# Side-chain swaps in a nanobody against a Polynucleobacter COQ10 START domain protein

A binder that settles on β-strands has to satisfy a surface where greasy, polar and charged side chains lie close together. Covering the nonpolar groups can favor binding, but any polar group buried alongside them needs a partner to replace the water it loses. That is the problem posed by this site on the coenzyme Q-binding protein COQ10 START domain-containing protein from Polynucleobacter. All structures and outcomes described here are computed predictions, and none is an experimental measurement.

Target sequence: MAVLTLRRLDQVISKTILGIALLTTNLTVSADNLQDPFRVKANVVQQGDTFLITASYQSPLNQCQAYHFLTDYEAAKKVPGVIDSKATRHSDHKVLVERWAEEKILFFTIKLHTLIEYTEYPMKGTEFVQIKGDSKRFTGHWSILPNSSGTQIKYEGLLEPDSHLPMFILKYFIQNNLEDRFRFMAKMAADAQQLESACR

Starting nanobody: QVQLAESGGGLVQPGGSLRLSCSASGGISRFHTTGWYRQAPGKQRELVASIHKLAPGLTNYADSVKGRFTISRDNVEKRVYLEMNNLKPEDTAVYYCNAKRFGDDYWGQGTQVTVSS

Co-folded model of the target and the binder:
Amino acid sequence: MAVLTLRRLDQVISKTILGIALLTTNLTVSADNLQDPFRVKANVVQQGDTFLITASYQSPLNQCQAYHFLTDYEAAKKVPGVIDSKATRHSDHKVLVERWAEEKILFFTIKLHTLIEYTEYPMKGTEFVQIKGDSKRFTGHWSILPNSSGTQIKYEGLLEPDSHLPMFILKYFIQNNLEDRFRFMAKMAADAQQLESACR
Amino acid sequence: QVQLAESGGGLVQPGGSLRLSCSASGGISRFHTTGWYRQAPGKQRELVASIHKLAPGLTNYADSVKGRFTISRDNVEKRVYLEMNNLKPEDTAVYYCNAKRFGDDYWGQGTQVTVSS
Repeated sequence: MAVLTLRRLDQVISKTILGIALLTTNLTVSADNLQDPFRVKANVVQQGDTFLITASYQSPLNQCQAYHFLTDYEAAKKVPGVIDSKATRHSDHKVLVERWAEEKILFFTIKLHTLIEYTEYPMKGTEFVQIKGDSKRFTGHWSILPNSSGTQIKYEGLLEPDSHLPMFILKYFIQNNLEDRFRFMAKMAADAQQLESACR
Repeated sequence: QVQLAESGGGLVQPGGSLRLSCSASGGISRFHTTGWYRQAPGKQRELVASIHKLAPGLTNYADSVKGRFTISRDNVEKRVYLEMNNLKPEDTAVYYCNAKRFGDDYWGQGTQVTVSS
């Protein structure tokens, strides 16, 4: 009880205070690392008038669950910046997605309206291309890579913006927001795992 | 079934040049990443160069070939090339075309490059 407790209370208080300090220190310094169960990585590289956007995260979803999450195009409206997302299926593996997004960059509000065609590859991922919209080009793919912990989800996208803002401002905005957006999506996917019974 | 075909290997003197070419059944443009690996006798296969479909100017090179080798993609002929200049005896190896899509790897049968005096 207490002496376990008085002597061990001194050690427990010291170890608890040290453990709290270490835990607090670990929470402050390593909390970002330990609180990233999805191991999100995101990067943007500018090449002329285009950006190559790459990202990945670790998901607990299996391939089927990940595929259903990635192909739930209308759920994209839950992602910050996306105002609406409407999907029209043309065939088993071709989907047109009309998407509205809004971003605030410094003193400007950037509004985007796009029509995107997705080509679906069951269990493997998707490829997409902008058919019409507010960028000059937007195309890329999502890949589902199974592993022992579930799946690694990878994204590569090429964006050629059509904007009056300088490219370095756009790059700064993308780089500073990209990781948080992908972390949000990874959290959404993990939360949806419990509800996806179509993959039993 | 995806099949990759290499061409352009051969015997060349030190300081010489070769151009390797790779094509794929169904077209090379459908792959997300393409590139070249090599394997010298008694050594492990190593990356030589790779190029992304979406960002062809974003290339990766092994340190040992930087400045001498150039990878490129031809959108008209739908091929991936490796231009090899200032060849050295240590470049002697079997060179393999590699292509990746959705995490899957595809390999060619290889083409021999021999650099000897």

Residues are numbered sequentially along each chain, without an antibody numbering scheme. In the starting model, all three binder loops reach the target. H32 in CDR1 hydrogen-bonds to target E127 and H141, CDR2 lies near target L52 and E156 to L158, and CDR3 meets the region around target Y121 to E127. Each candidate is made from the current lead, initially this starting nanobody, and compared with it.

## 1. G to A at position 57

With G to A at position 57, the predicted affinity for the target stays about where it was. G57, in CDR2, only grazes target Q47, and A57 makes no lasting contact. The added methyl group appears to find nothing to cover, and the swap is not kept.

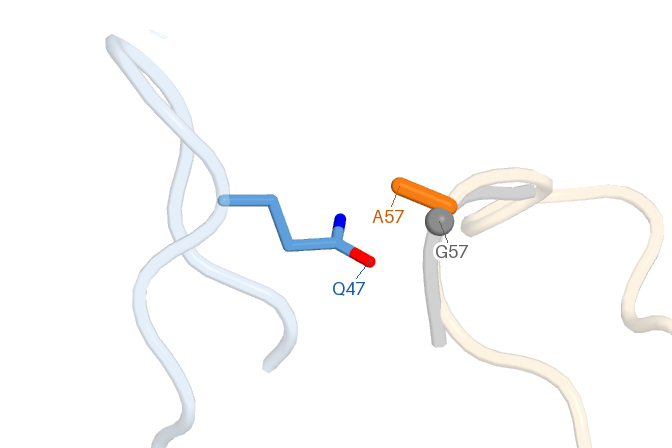
G to A at binder position 57 is shown near target Q47, with the old side chain gray, the new one orange and target residues blue. Throughout, dashed lines are the polar contacts of just the one model drawn; the description keeps to bonds found in a majority of the models.

## 2. L to Q at position 54

In the variant with L to Q at position 54, predicted recognition of the target is far poorer. L54, in CDR2, rests against target L52, E156, G157 and L158, whereas the Q54 candidate cannot be placed reliably on the target. A likely reason is that the polar amide is poorly compensated when buried among leucines. The lead keeps L54.

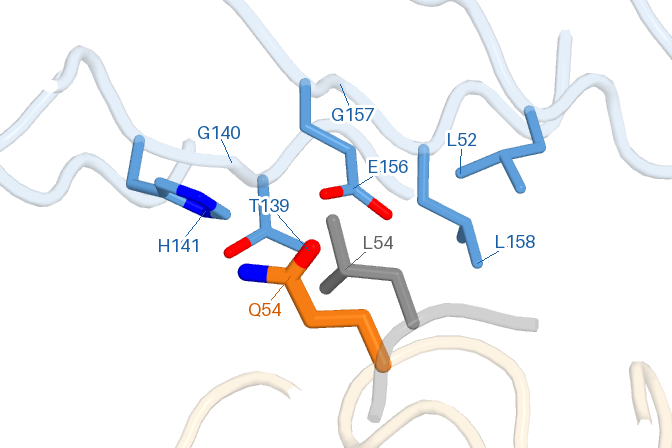
L to Q at binder position 54 is shown with target residues including L52, E156, G157 and L158.

## 3. L to S at position 54

With L to S at position 54 in place, the target is predicted to be engaged far worse than by the current lead. Again no dependable binding arrangement emerges. Serine is polar and too short to cover the patch that leucine occupies. Together with the glutamine result, this suggests a need for nonpolar bulk, and L54 stays.

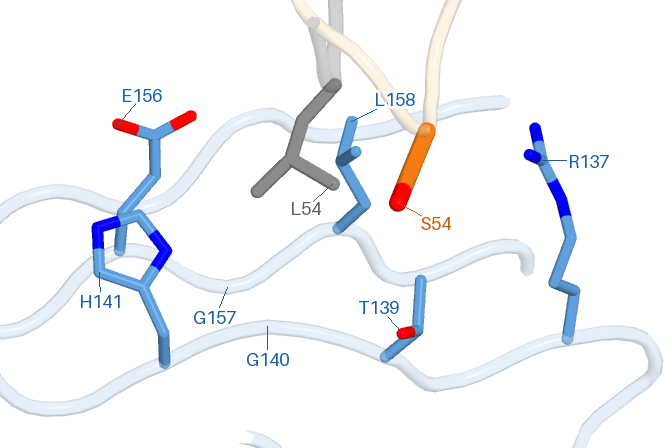
L to S at binder position 54 is shown with target residues including H141, E156, G157 and L158.

## 4. A to T at position 55

With A to T at position 55, the modelled affinity falls. A55 sits against target L52, while T55 only brushes it despite being larger. Threonine branches next to the backbone, which may restrict the shape of this part of CDR2. The swap is dropped.

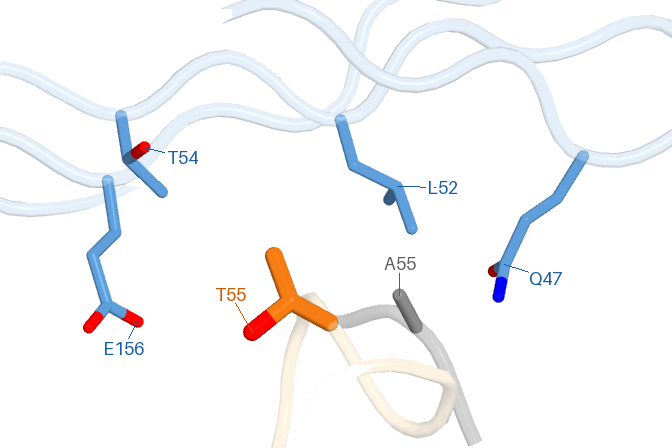
A to T at binder position 55 is shown with target Q47, L52, T54 and E156.

## 5. R to Y at position 101 and F to W at position 102

In the variant with R to Y at position 101 and F to W at position 102, computed recognition is far poorer. In the lead's CDR3, R101 lies against target Y121, hydrogen-bonds to it and forms a salt bridge with target E127. F102 nestles among target Y121, K124, G125, T126, E127, W142 and S143.

The candidate has no trustworthy modelled complex. Tyrosine removes a charge and tryptophan may overfill the space around F102, but the loss cannot be assigned to either swap alone. Neither is kept.

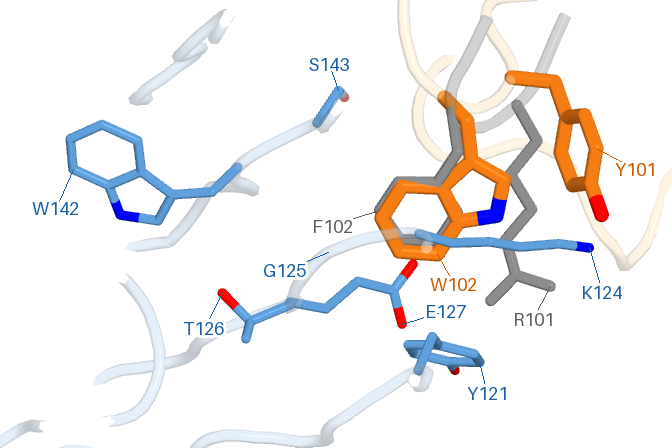
R to Y at binder position 101 and F to W at position 102 are shown with target Y121, K124 to E127, W142 and S143.

## 6. G to K at position 57

With G to K at position 57 in place, the target is predicted to be engaged about as well as by the current lead. K57, like the glycine, makes only glancing contact with target Q47. Its flexible, charged side chain can probably point into solvent at little cost or benefit. The lead is unchanged.

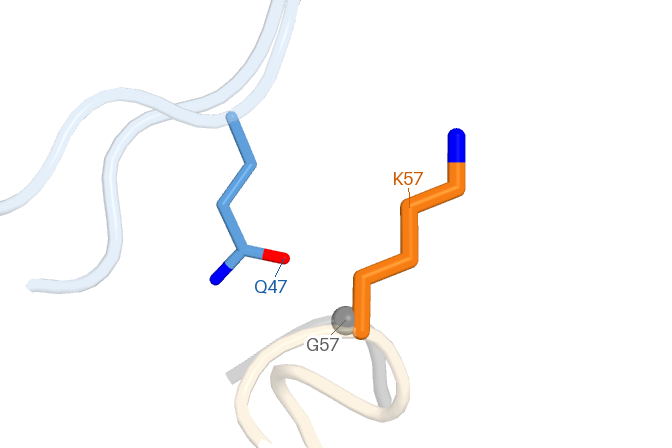
G to K at binder position 57 is shown near target Q47.

## 7. F to G at position 102

With F to G at position 102, the predicted affinity falls sharply, and the binder's placement becomes uncertain. The swap removes the ring that lies among target Y121, K124 to E127, W142 and S143. Glycine presumably leaves that space empty while also loosening CDR3. F102 is retained.

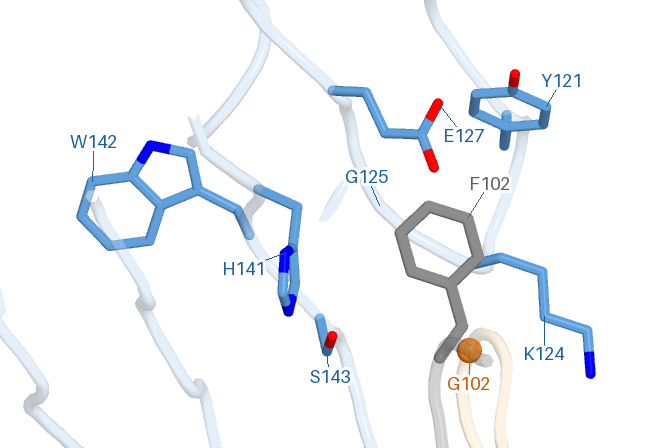
F to G at binder position 102 is shown with the variant laid onto the earlier design's pose, near target residues including Y121, K124, E127 and W142.

## 8. G to R at position 103

In the variant with G to R at position 103, modelled recognition is far poorer. G103 only skims target L145, so the lost contact explains little, yet the R103 candidate finds no reliable position on the target. Arginine may be too bulky here, its charge may be unwelcome near target K124, or CDR3 may need glycine's backbone freedom next to F102. The swap is discarded.

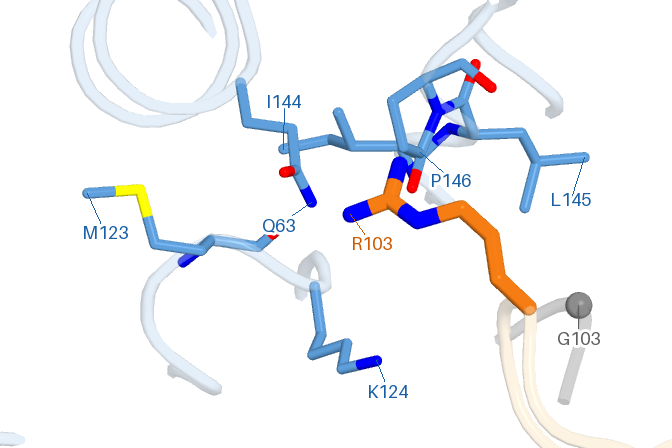
G to R at binder position 103 is shown with the variant laid onto the earlier design's pose, near target residues including M123, K124 and L145.

## 9. F to I at position 102

With F to I at position 102 in place, the target is predicted to be engaged far worse than by the current lead. No credible complex is obtained, even though isoleucine is hydrophobic. Its smaller, branched side chain probably cannot reproduce the broad contact of a flat ring with target Y121, W142 and their neighbors. Shape seems to matter as well as nonpolar character, and F102 stays.

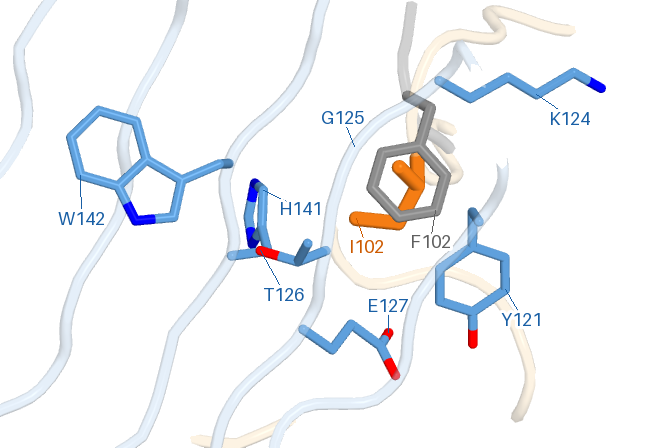
F to I at binder position 102 is shown with target residues including Y121, K124, E127 and W142.

## 10. H to T at position 52 and A to E at position 55

With H to T at position 52 and A to E at position 55, the computed affinity is about unchanged. Binder H52 makes only marginal contact with target E156, whereas T52 sits against it and forms a hydrogen bond. E55 gives up alanine's contact with target L52 and just reaches target L158, while binder P56 comes to rest on target Q47. Gains and losses may cancel, but the two swaps are not separated here. Neither is carried forward.

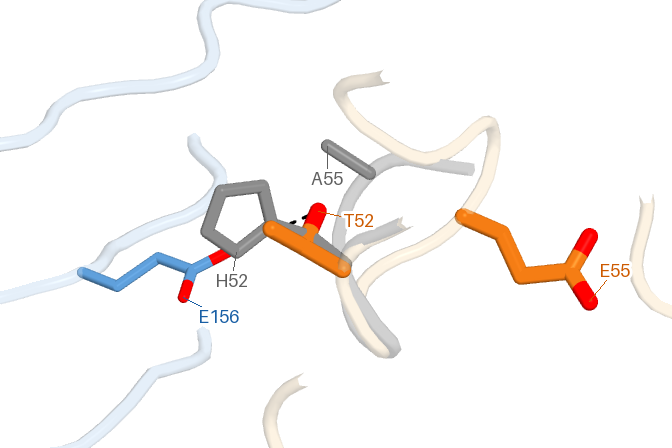
H to T at binder position 52 and A to E at position 55 are shown near target E156, with the old binder laid onto the new pose.

## 11. A to G at position 55

In the variant with A to G at position 55, predicted recognition is better. The contacts at this position do not explain the gain, since A55 rests on target L52 and G55 only grazes target Q47. Glycine may let CDR2 adopt a more favorable shape, which would also fit the poorer result with threonine. Consistent with a shift in the loop, binder H52 now lies against target E156 and hydrogen-bonds to it. This candidate becomes the current lead.

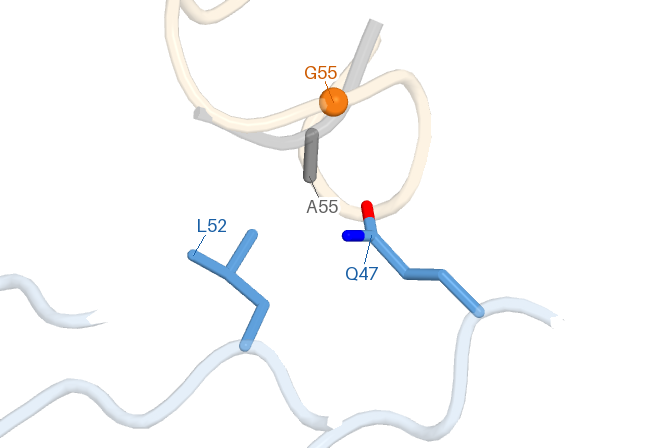
A to G at binder position 55 is shown with target Q47 and L52.

## 12. H to N at position 52

With H to N at position 52 in place, the target is predicted to be engaged better than by the current lead. N52 preserves the hydrogen bond to target E156 but loses the packing made by the histidine ring. An amide is a good donor for a carboxylate, and the smaller group may supply that bond with less crowding. The new lead carries both N52 and G55.

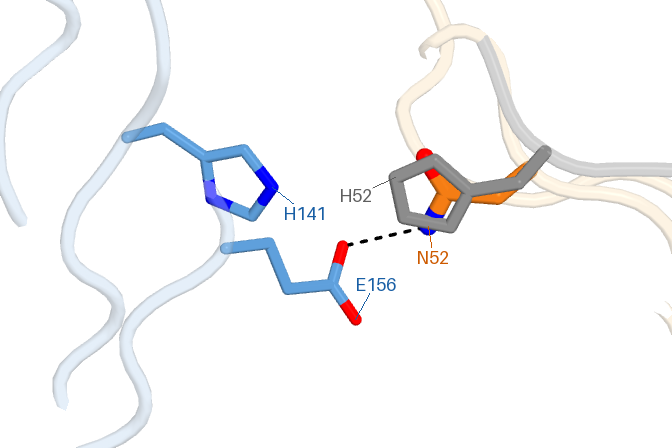
H to N at binder position 52 is shown with target H141 and E156.

## 13. L to I at position 54

With L to I at position 54, the modelled affinity falls. In the current lead, L54 lies against target E156, G157 and L158, and its backbone hydrogen-bonds to target Q47. I54 keeps E156 and G157 and picks up target L52, but loses L158 and the hydrogen bond. Because the two side chains are isomers, the cost probably comes from moving the branch closer to the backbone. L54 remains.

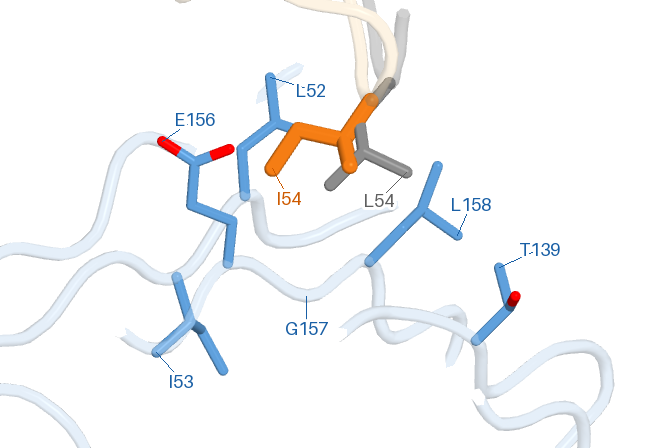
L to I at binder position 54 is shown with target residues including L52, E156, G157 and L158.

## 14. K to E at position 100 and R to L at position 101

In the variant with K to E at position 100 and R to L at position 101, computed recognition is better. Neither K100 nor E100 holds a persistent contact with the target. L101 only brushes target E127, giving up arginine's salt bridge to that residue along with its hydrogen bond and packing with target Y121.

The contacts therefore do not account for the improvement. A less positive CDR3 may sit more easily near target K124, or the loop may be better organized, but neither swap can be credited alone. Both enter the current lead.

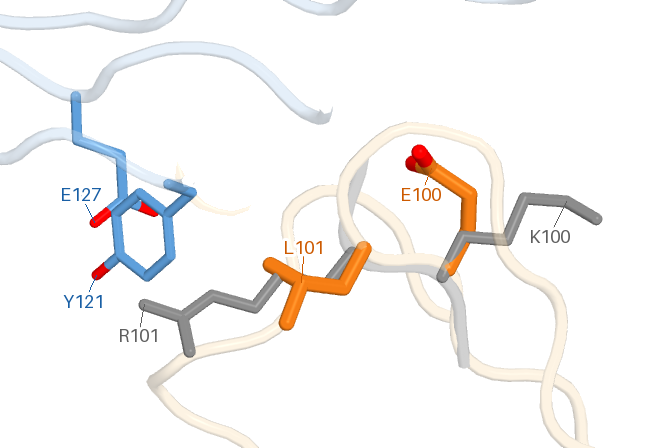
K to E at binder position 100 and R to L at position 101 are shown with target Y121 and E127.

## 15. D to E at position 104

With D to E at position 104 in place, the target is predicted to be engaged about as well as by the current lead. Both CDR3 residues form a salt bridge with target K124. The flexible lysine can probably accommodate the extra methylene group. The lead keeps D104.

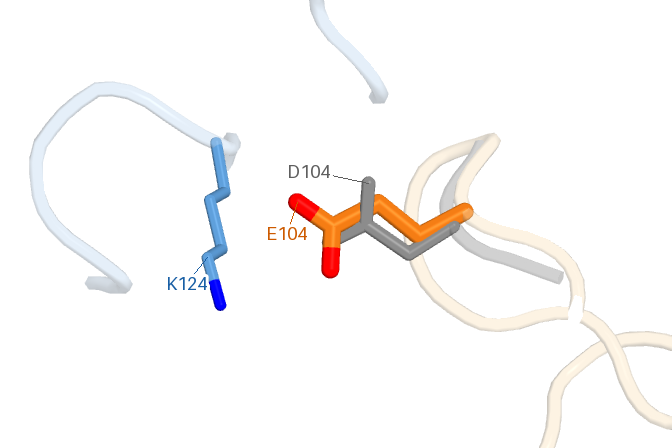
D to E at binder position 104 is shown with target K124.

## 16. G to W at position 57

With G to W at position 57, the predicted affinity falls. In the current lead, the G57 backbone hydrogen-bonds to target Q47, and W57 replaces that bond with packing. Binder L54 gains contact with target L52 but loses its own backbone bond to Q47. Binder P56 also leaves Q47, and binder L58 leaves target T54.

The large ring appears to displace the loop. Alanine and lysine were tolerated here, although in the starting design, which lacked these backbone bonds. The swap is not kept.

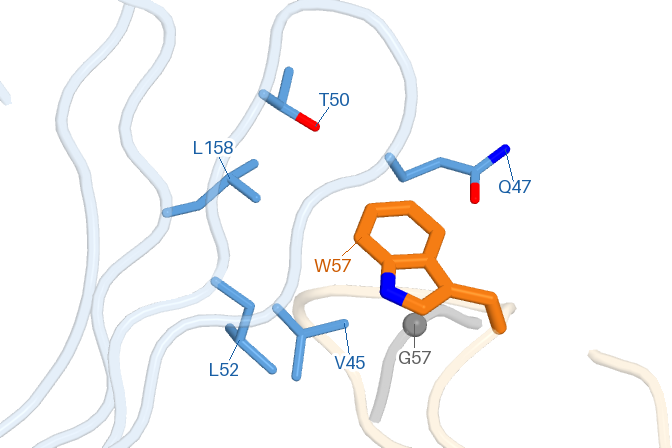
G to W at binder position 57 is shown with target residues including V45, Q47 and L52.

## 17. L to V at position 58

In the variant with L to V at position 58, modelled recognition is poorer. L58, in CDR2, spans target L52 and T54, whereas the shorter V58 reaches only L52. The backbone hydrogen bond from binder L54 to target Q47 also disappears, suggesting that leucine's reach helps to seat the whole loop. L58 is retained.

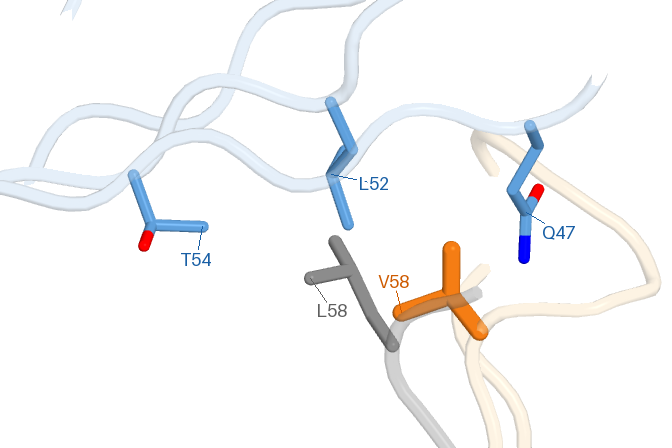
L to V at binder position 58 is shown with target Q47, L52 and T54.

## The resulting design and what the predictions favor

The best design is candidate 14, which carries H to N at position 52, A to G at position 55, K to E at position 100 and R to L at position 101. It is predicted to bind far better than the starting nanobody, and its interface is modelled with confidence.

Final nanobody: QVQLAESGGGLVQPGGSLRLSCSASGGISRFHTTGWYRQAPGKQRELVASINKLGPGLTNYADSVKGRFTISRDNVEKRVYLEMNNLKPEDTAVYYCNAELFGDDYWGQGTQVTVSS

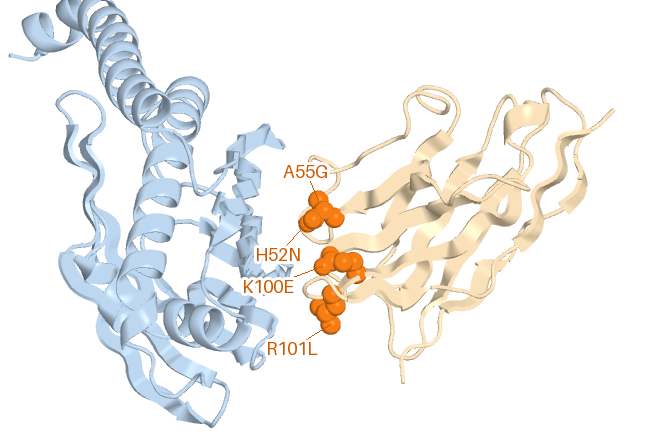
The whole final complex is shown with the target pale blue, the binder pale orange and the side chains that differ from the start as orange spheres.

The predictions favor two well-fitted nonpolar anchors on the binder. Position 102 favors phenylalanine, set among target Y121, K124 to E127, W142 and S143. Position 54 favors leucine against target E156 to L158, supported by binder L58 across target L52 and T54.

Polar partners surround these anchors. A compact donor such as N52 suits target E156, and either acidic residue at binder position 104 pairs with target K124. Binder H32 keeps its hydrogen bonds to target E127 and H141, although it was never varied. Glycines at positions 55 and 57 suit a CDR2 that offers backbone hydrogen bonds to target Q47 from positions 54 and 57, with P56 resting alongside. In CDR3, E100 and L101 are favored as a pair, so the original salt bridge to target E127 appears dispensable.

The predictions argue against polar residues at binder position 54, glycine at 102, arginine at 103 and tryptophan at 57. They also disfavor the β-branched replacements at 54, 55, 58 and 102, even where these preserve hydrophobic character.